Mutating a helical minibinder against an SCP2 domain

The target is an SCP2 domain-containing protein from Alphaproteobacteria, and the sequence used here may represent just one domain of it.

Target sequence: MTLQELADRITTNLQNKDVAEGLIDLHLTDMGHVHVDLTKKTAKAADAGLQGPNSYVEISSDNLKKIRDGQLHPAMALMTRKIKVRGDLELVGQVAKLMKS

The starting design is a helical minibinder of 84 residues.

Starting sequence: SRLSPEERRELREELKGFSPEALASLKEEARRNFENDEVWEDLRENNPEEYEEFAALKEEFGEDAEALLDLSPEEFFEAFLRLN

This is the structural model for those sequences.
């Protein structure tokens, strides 16, 4: 899956969802960034991170796939530092739900 | 220790952003991963790299791993940070 394909999937999954507002910088350490705008319900691939996001998530694409496939659980990922999160964690939880579909 | 001082500081700050309910959910997930023989067998067979990571994490809790998992969510993560 390319970074743009991930962004498009998030954009699609955001439609018809009741989500909080905010800006999320999803940093795939091996691929780049996805700028998720929950207010506009869009996501787009970018080479650089957002300035002043409400939330920041850092994870490799391989570890994101493992979480989606049920091979790595979020608590273990956090404790082993495979995922790093900052900011408004309610927004991060909403992105996580979008990733599981 | 498994975590660098910087990693320990970062994780402590990240955990402060979680609600009590979110911490409880994370701790319960960790407990299930450590205690469920079927989860361990599945990891060993199907994802040996993650098996080694989970085994190393459990070893860092040491002989007290099961006792630590009986703690409250806040106490559990604080104990994890002190031991690592």
């Amino acid at each position: 899956m390319t970074l743009q394909e991930l962004a498009d999937r998030i954009t699609t999954n955001l439609q018809n969802k009741d989500v909080a507002e905010g800006l999320i910088d999803l940093h795939l350490t091996d691929m780049g960034h996805v700028h998720v705008d929950l207010t506009k319900k869009t996501a787009k691939a970018a080479d650089a991170g957002l300035q002043g996001p409400n939330s920041y998530v850092e994870i490799s694409s391989d570890n994101l796939k493992k979480i989606r496939d049920g091979q790595l659980h979020p608590a273990m990922a956090l404790m082993t530092r495979k995922i790093k999160v900052r900011g408004d964690l309610e927004l991060v939880g909403q992105v996580a739900k979008l990733m599981k579909s | 220790s498994r975590l660098s001082p910087e990693e320990r500081r970062e994780l402590r700050e990240e955990l402060k952003g979680f609600s009590p309910e979110a911490l409880a959910s994370l701790k319960e997930e960790a407990r299930r991963n450590f205690e469920n023989d079927e989860v361990w067998e599945d990891l060993r067979e199907n994802n040996p790299e993650e098996y080694e990571e989970f085994a190393a994490l459990k070893e860092e809790f040491g002989e007290d791993a099961e006792a630590l998992l009986d703690l409250s969510p806040e106490e559990f993560f604080e104990a994890f940070l002190r031991l690592n």

The site on the target includes a largely nonpolar helical stretch, with A75, M76, L78, M79 and T80. A loop bearing Q71, L72 and H73 precedes it, and the basic R81 and K82 follow. The chain then runs through a strand containing K84, V85 and R86 to L89 and E90 in another helix.

All structures and binding outcomes here are predictions from a modelled interface, not measurements. Each trial mutates the best design so far, called the template, and is compared with it.

1. The binder receives E7Q, D42S and F80I. In the template, E7 lies against target R81, D42 has no steady partner, and F80 rests on target M79. The predicted effect is negative, and the mutations are dropped. The variant cannot be placed on the target with confidence, so its contacts are unknown. Losing the aromatic ring beside M79 is one possible cause, but it cannot be separated from the removal of the acidic groups.

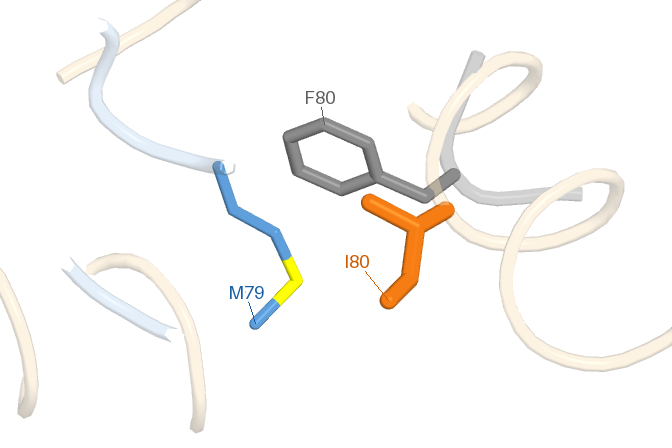
Binder mutation F80I is shown beside target M79, with the old side chain gray, the new one orange and target residues blue, as in the other close-ups. Throughout, dashed lines are the polar contacts of just the one model drawn; some don't hold up in repeat predictions, and the text doesn't count them.

2. The next mutations are E14D, F18Y and N33F. Binder E14, in helix 1, forms a salt bridge with target R81 and touches K84 and V85. The loop residue F18 meets target L78, V85 and L89, while N33 in helix 2 meets target H73 and M76. The modelled interaction gets stronger, and this variant becomes the template. D14 pairs with both R81 and R86. Y18 keeps the old ring's neighbours and adds a hydrogen bond to the V85 backbone, and F33 offers H73 and M76 a broader nonpolar face. Any of these could contribute, evidently outweighing the loss of binder E29's hydrogen bond to the target A75 backbone.

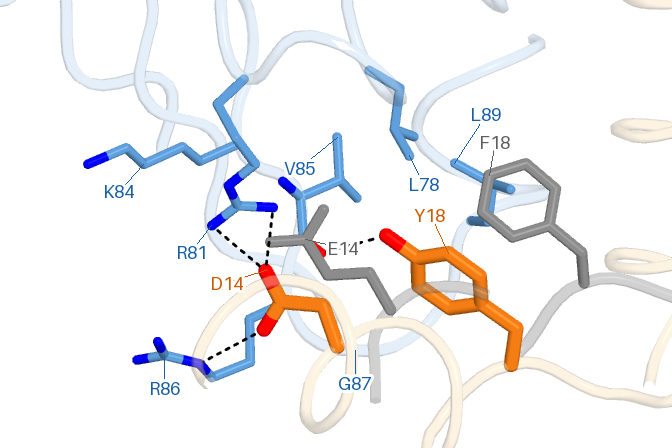
Binder mutations E14D and F18Y are shown with target L78, R81, K84, V85, R86 and L89.

3. D14E alone restores the original glutamate where the binder's aspartate bridges target R81 and R86. The modelled interface deteriorates sharply, so D14 stays. E14 keeps R81, touches target K84 and hydrogen-bonds to the V85 backbone, but loses R86. Binder E10 also loses its salt bridge to R81. Since the charge is unchanged, length is the likely explanation: the shorter side chain seems to hold its carboxylate where both arginines can reach it.

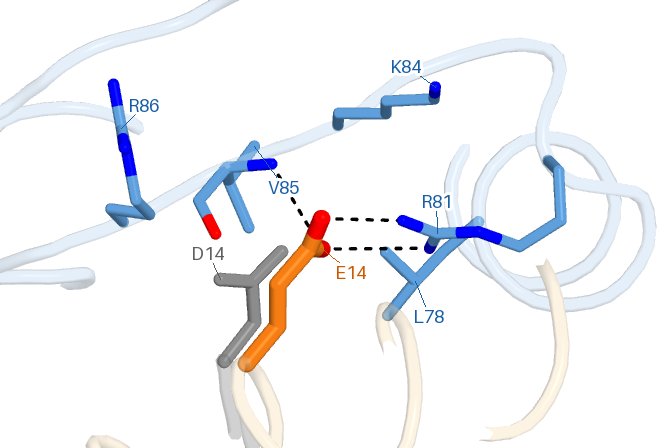
Binder mutation D14E is shown with target L78, R81, K84, V85 and R86.

4. A30V enlarges a residue in binder helix 2 that only grazes target A75, M76 and M79. The mutation is expected to help and joins the template. V30 makes steady contact with M76, and binder L26 now reaches M79, although Y18 loses target L78. The added methyl groups probably fill spare room against the target's nonpolar helix.

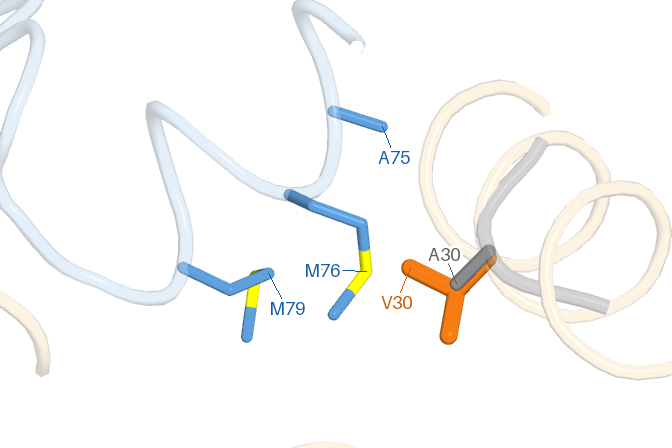
Binder mutation A30V is shown with target A75, M76 and M79.

5. Y18F and F33Y remove a hydroxyl from one binder ring and add one to another. Y18 touches target V85 and L89 and hydrogen-bonds to the V85 backbone, while F33 covers target H73 and M76. The modelled interaction gets weaker, and neither mutation is kept. F18 contacts L78 and L89 but cannot make the hydrogen bond, and Y33 gains no new partner. The missing hydroxyl at 18 may be responsible, although binder D14 now bonds to the V85 backbone and the extra polarity at 33 could also carry a cost.

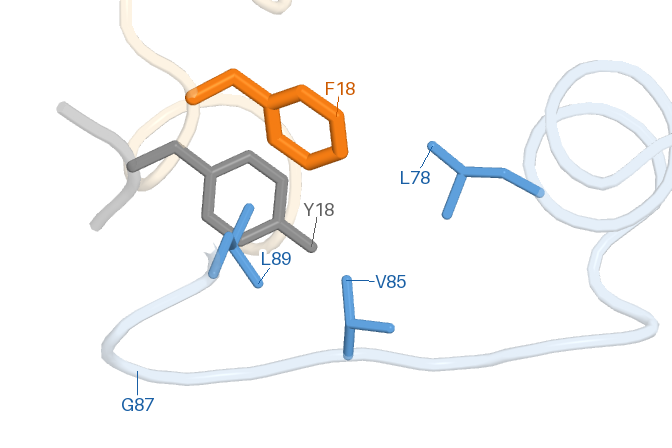
Binder mutation Y18F is shown with target L78, V85, G87 and L89.

6. A65M and F80Y are introduced together. Binder A65, in helix 5, has no regular contact with the target, whereas F80, in helix 6, leans on target M79. The predicted effect is positive, and both are carried forward. Y80 preserves the ring contact and adds a hydrogen bond to the M79 backbone, while M65 stays out of the interface. That bond is the likelier source of the gain, though the two mutations are not tested separately.

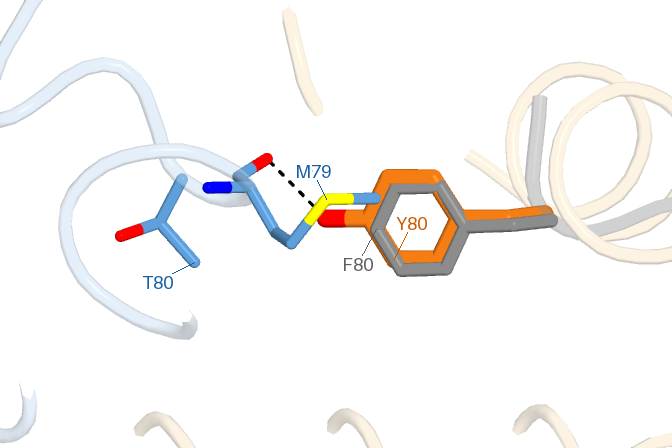
Binder mutation F80Y is shown with target M79 and T80.

7. F33H replaces the binder ring lying over target H73 and M76, and M65G removes a side chain with no steady target partner. This pair is expected to hurt, so the template stands. H33 keeps the same neighbours, and the contacts offer no clear explanation. A smaller, more polar ring may cover M76 less well, or glycine may loosen binder helix 5.

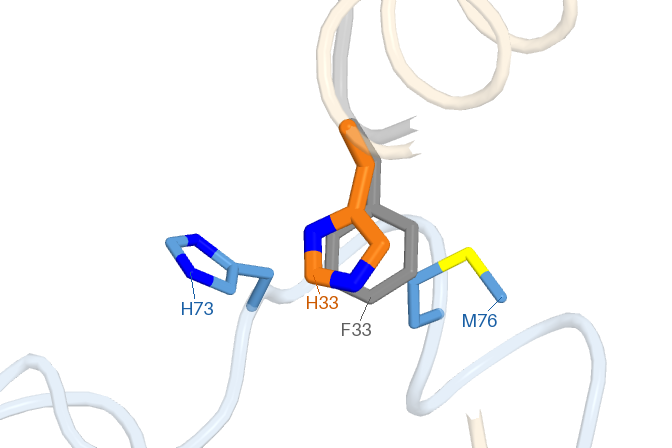
Binder mutation F33H is shown with target H73 and M76.

8. E7S shortens the residue in binder helix 1 that lies against target R81. The modelled interaction is essentially unchanged, and E7 is retained. S7 only brushes the arginine, which suggests that this contact adds little and that the charge at position 7 is dispensable.

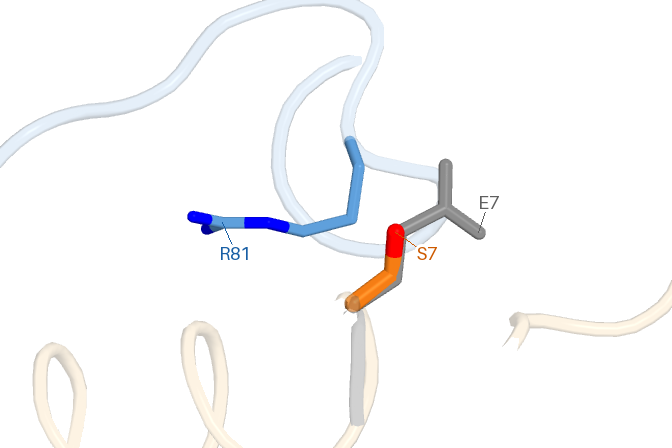
Binder mutation E7S is shown with target R81.

9. L26H and E29P both fall in binder helix 2. L26 sits against target A75 and M79, and E29 lightly touches target H73 and A75. The predicted effect is strongly negative, and both are discarded. No reliable binding pose emerges. Histidine brings polar atoms to a nonpolar contact, and proline lacks the backbone NH that a helix needs, so either could be to blame.

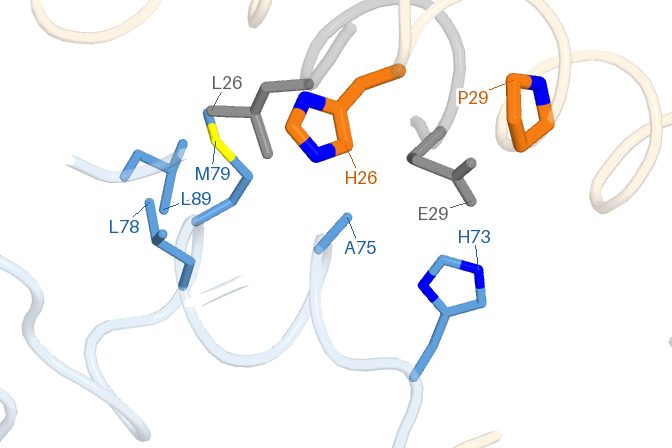
Binder mutations L26H and E29P are shown with target H73, A75, L78, M79 and L89, the variant being overlaid on the template's pose.

10. This trial combines L23R and L57I. Binder L23, in helix 2, has no steady target partner, and L57, in helix 4, skims target M76 and T80. The modelled interface improves, and the template takes both mutations. R23 makes no steady contact either, and I57 remains marginal, so the contacts do not explain the gain.

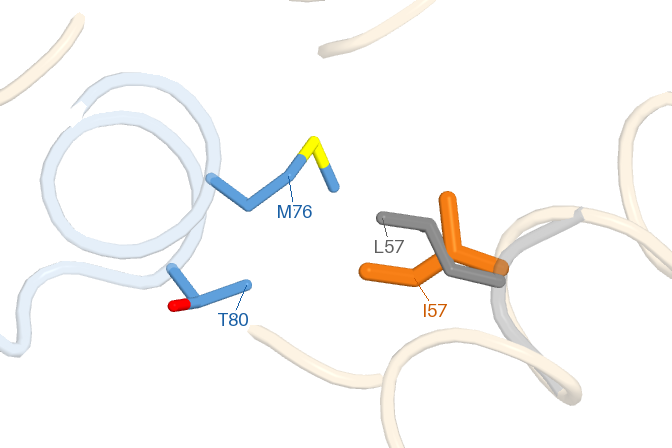
Binder mutation L57I is shown with target M76 and T80.

11. The binder is given E10L, E53Q and Y80L. E10 forms salt bridges with target R81 and K84, and E53 pairs with target K82 while touching T80. Y80 holds target M79 through its ring and its hydrogen bond. The modelled interaction gets much weaker, and the template is unchanged. The variant has no dependable pose. Each mutation removes a group that made a polar interaction, so their combined loss is a plausible cause, with no way to apportion it.

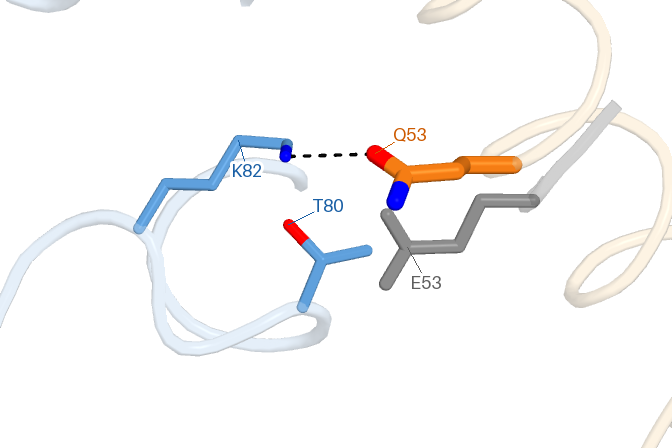
Binder mutation E53Q is shown with target T80 and K82.

12. L3M alters a residue near the binder's N terminus that touches target T80. E50D shortens one in helix 4 that touches target L72 and forms a salt bridge with K82. The predicted effect is neutral, and neither is adopted. M3 only grazes target M79 and R81, and D50 loses L72 but keeps the salt bridge. Unless opposing effects cancel, charge seems to matter more than length at position 50.

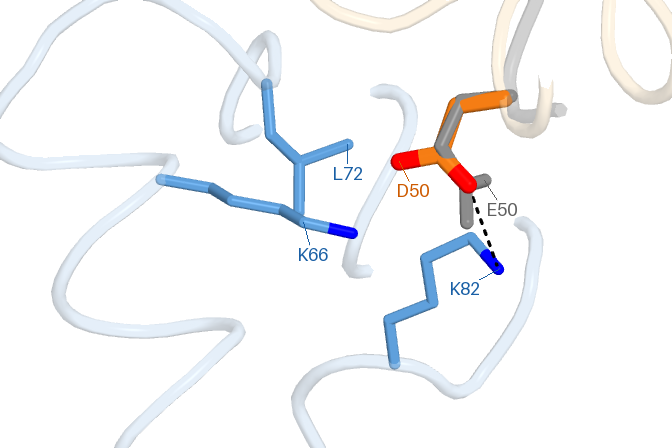
Binder mutation E50D is shown with target K66, L72 and K82.

13. S25A changes a residue in binder helix 2 that makes no lasting contact with the target. The modelled interface is about as good as before, and S25 remains. Alanine finds no partner either, as suits a small substitution outside the contact surface.

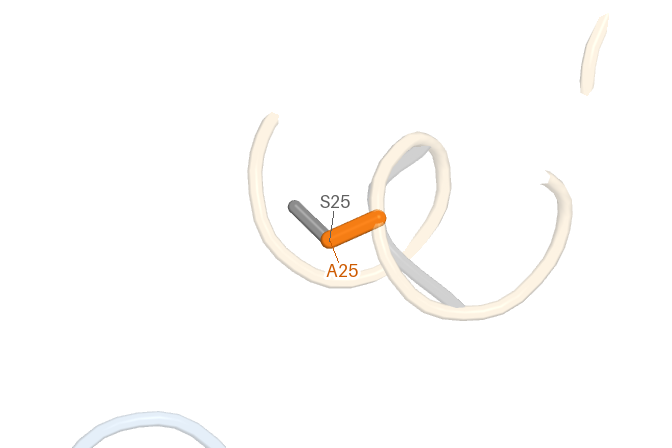
Binder mutation S25A is shown, with no target residue near enough to be drawn.

14. R32D, F54L and L68I are made together. Of the binder residues replaced, only F54 in helix 4 steadily meets the target, at L72, M76 and T80. The combination is expected to help and becomes the template. L54 retains only M76, and D32 and I68 have no steady partners, but the backbone of binder N46 gains a hydrogen bond to target Q71. The smaller leucine may let this region settle differently, or the added negative charge may suit a basic site. No single mutation can be credited.

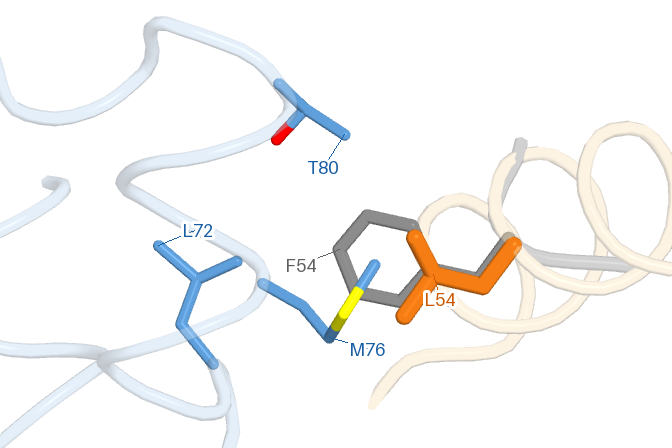
Binder mutation F54L is shown with target L72, M76 and T80.

15. The mutations are N47T, E53D and L54S. Binder N47, in a loop, touches target Q71 and hydrogen-bonds to its backbone. E53 pairs with target K82, and L54 contacts target M76. The modelled interface deteriorates, and all are set aside. T47 and D53 preserve their predecessors' interactions, but S54 scarcely reaches M76. The bonds from binder N46 to Q71 and from D14 to target R86 also disappear. Serine is probably too small and polar for position 54, though its effect is not isolated.

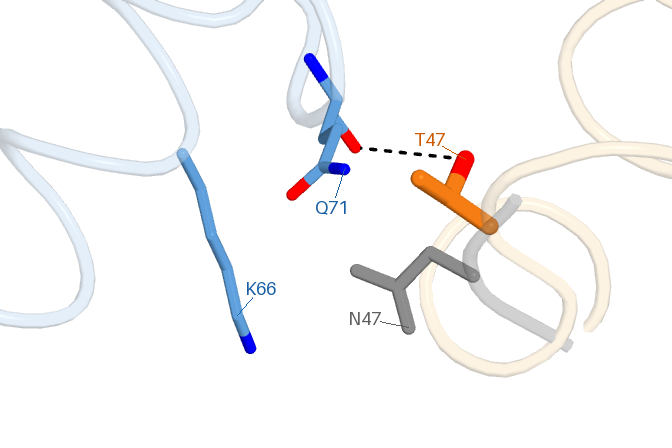
Binder mutation N47T is shown with target K66 and Q71.

16. F33Y returns, this time with E50H. Binder F33 covers target H73 and M76, while E50 touches target L72 and pairs with K82. The predicted effect is negative, so both template residues stay. Y33 keeps the same neighbours and H50 still touches L72, but the salt bridge is gone, as is the bond from binder N46 to target Q71. The lost charge is a reasonable explanation. However, tyrosine at 33 also accompanies the predicted decline in trial 5 and may share the blame.

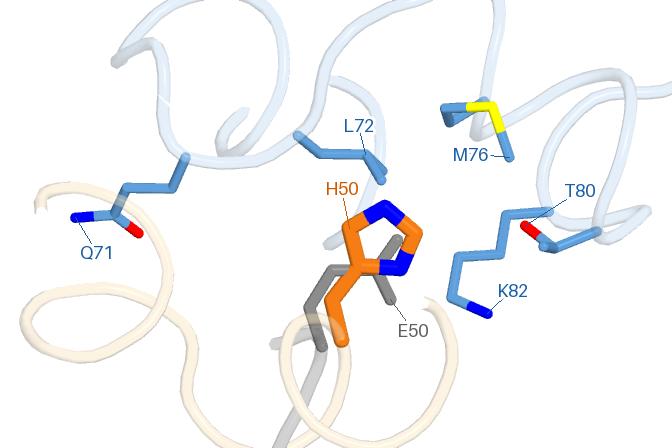
Binder mutation E50H is shown with target Q71, L72, M76, T80 and K82.

17. E7D and E29D each shorten an acidic binder side chain. E7 rests against target R81, and E29 makes glancing contact with target H73 and A75. The modelled interaction holds about level, and the template keeps its glutamates. Both aspartates repeat the old contacts, so length appears to matter little at these positions.

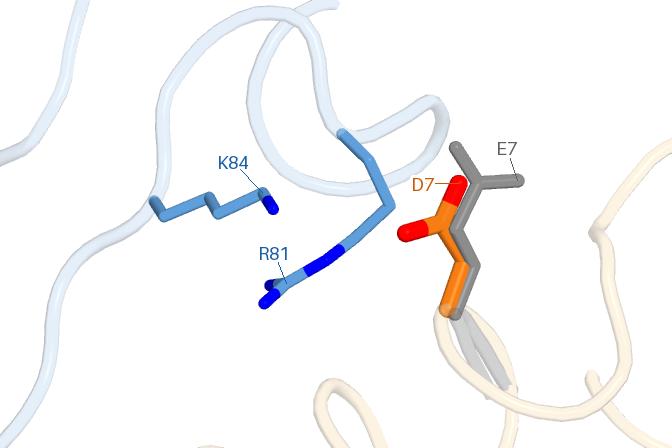
Binder mutation E7D is shown with target R81 and K84.

18. L26D replaces the leucine in binder helix 2, which now contacts target A75, M79 and L89. It is expected to hurt severely and is not kept. The variant cannot be docked with confidence. A carboxylate among these nonpolar side chains would probably give up water without finding a countercharge. This single mutation also suggests that L26H could account for much of the result in trial 9.

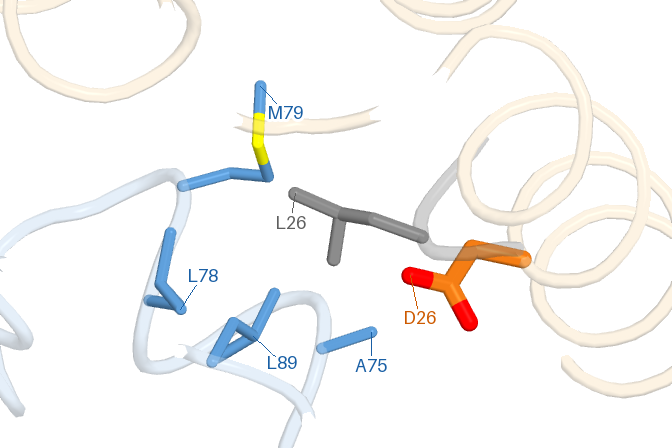
Binder mutation L26D is shown with target A75, L78, M79 and L89, the variant being overlaid on the template's pose.

The best design overall comes from trial 14. It carries E14D, F18Y, L23R, A30V, R32D, N33F, F54L, L57I, A65M, L68I and F80Y. Its modelled interface is confident, and its predicted binding is far stronger than that of the starting design.

Final sequence: SRLSPEERRELREDLKGYSPEARASLKEEVRDFFENDEVWEDLRENNPEEYEELAAIKEEFGEDMEAILDLSPEEFFEAYLRLN

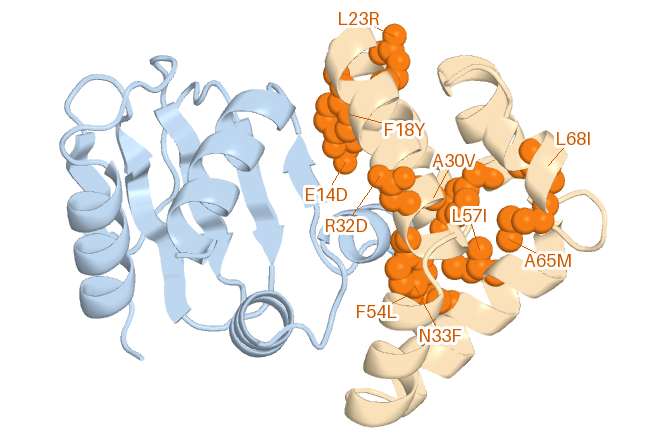
The final complex is shown with the target in pale blue, the binder in pale orange and the side chains that differ from the start as orange spheres.

For this target, the predictions favor a binder that covers A75, M76, M79 and L89 with nonpolar side chains. Single mutations support leucine at binder position 26 and valine at 30. Phenylalanine at 33 and leucine at 54 also cover target M76, though the evidence for them comes from combined mutations. With the same reservation, tyrosine is favored at binder positions 18 and 80, where it joins a ring contact to a hydrogen bond with the backbone of target V85 or M79, respectively.

Around this nonpolar centre, the predictions favor acidic partners for the target's basic residues. The clearest case is aspartate at binder position 14, which reaches target R81 and R86. Binder E10, facing target R81 and K84, and E50 and E53, facing K82, appear worth keeping acidic. Binder positions 3, 7, 25 and 29 tolerate the mild substitutions tried.

The mutations most clearly disfavored are aspartate at binder position 26 and glutamate at 14. The combined trials also caution against histidine at 26, a more polar ring at 33, serine at 54, an aliphatic residue at 80, and proline or glycine within the binder's helices.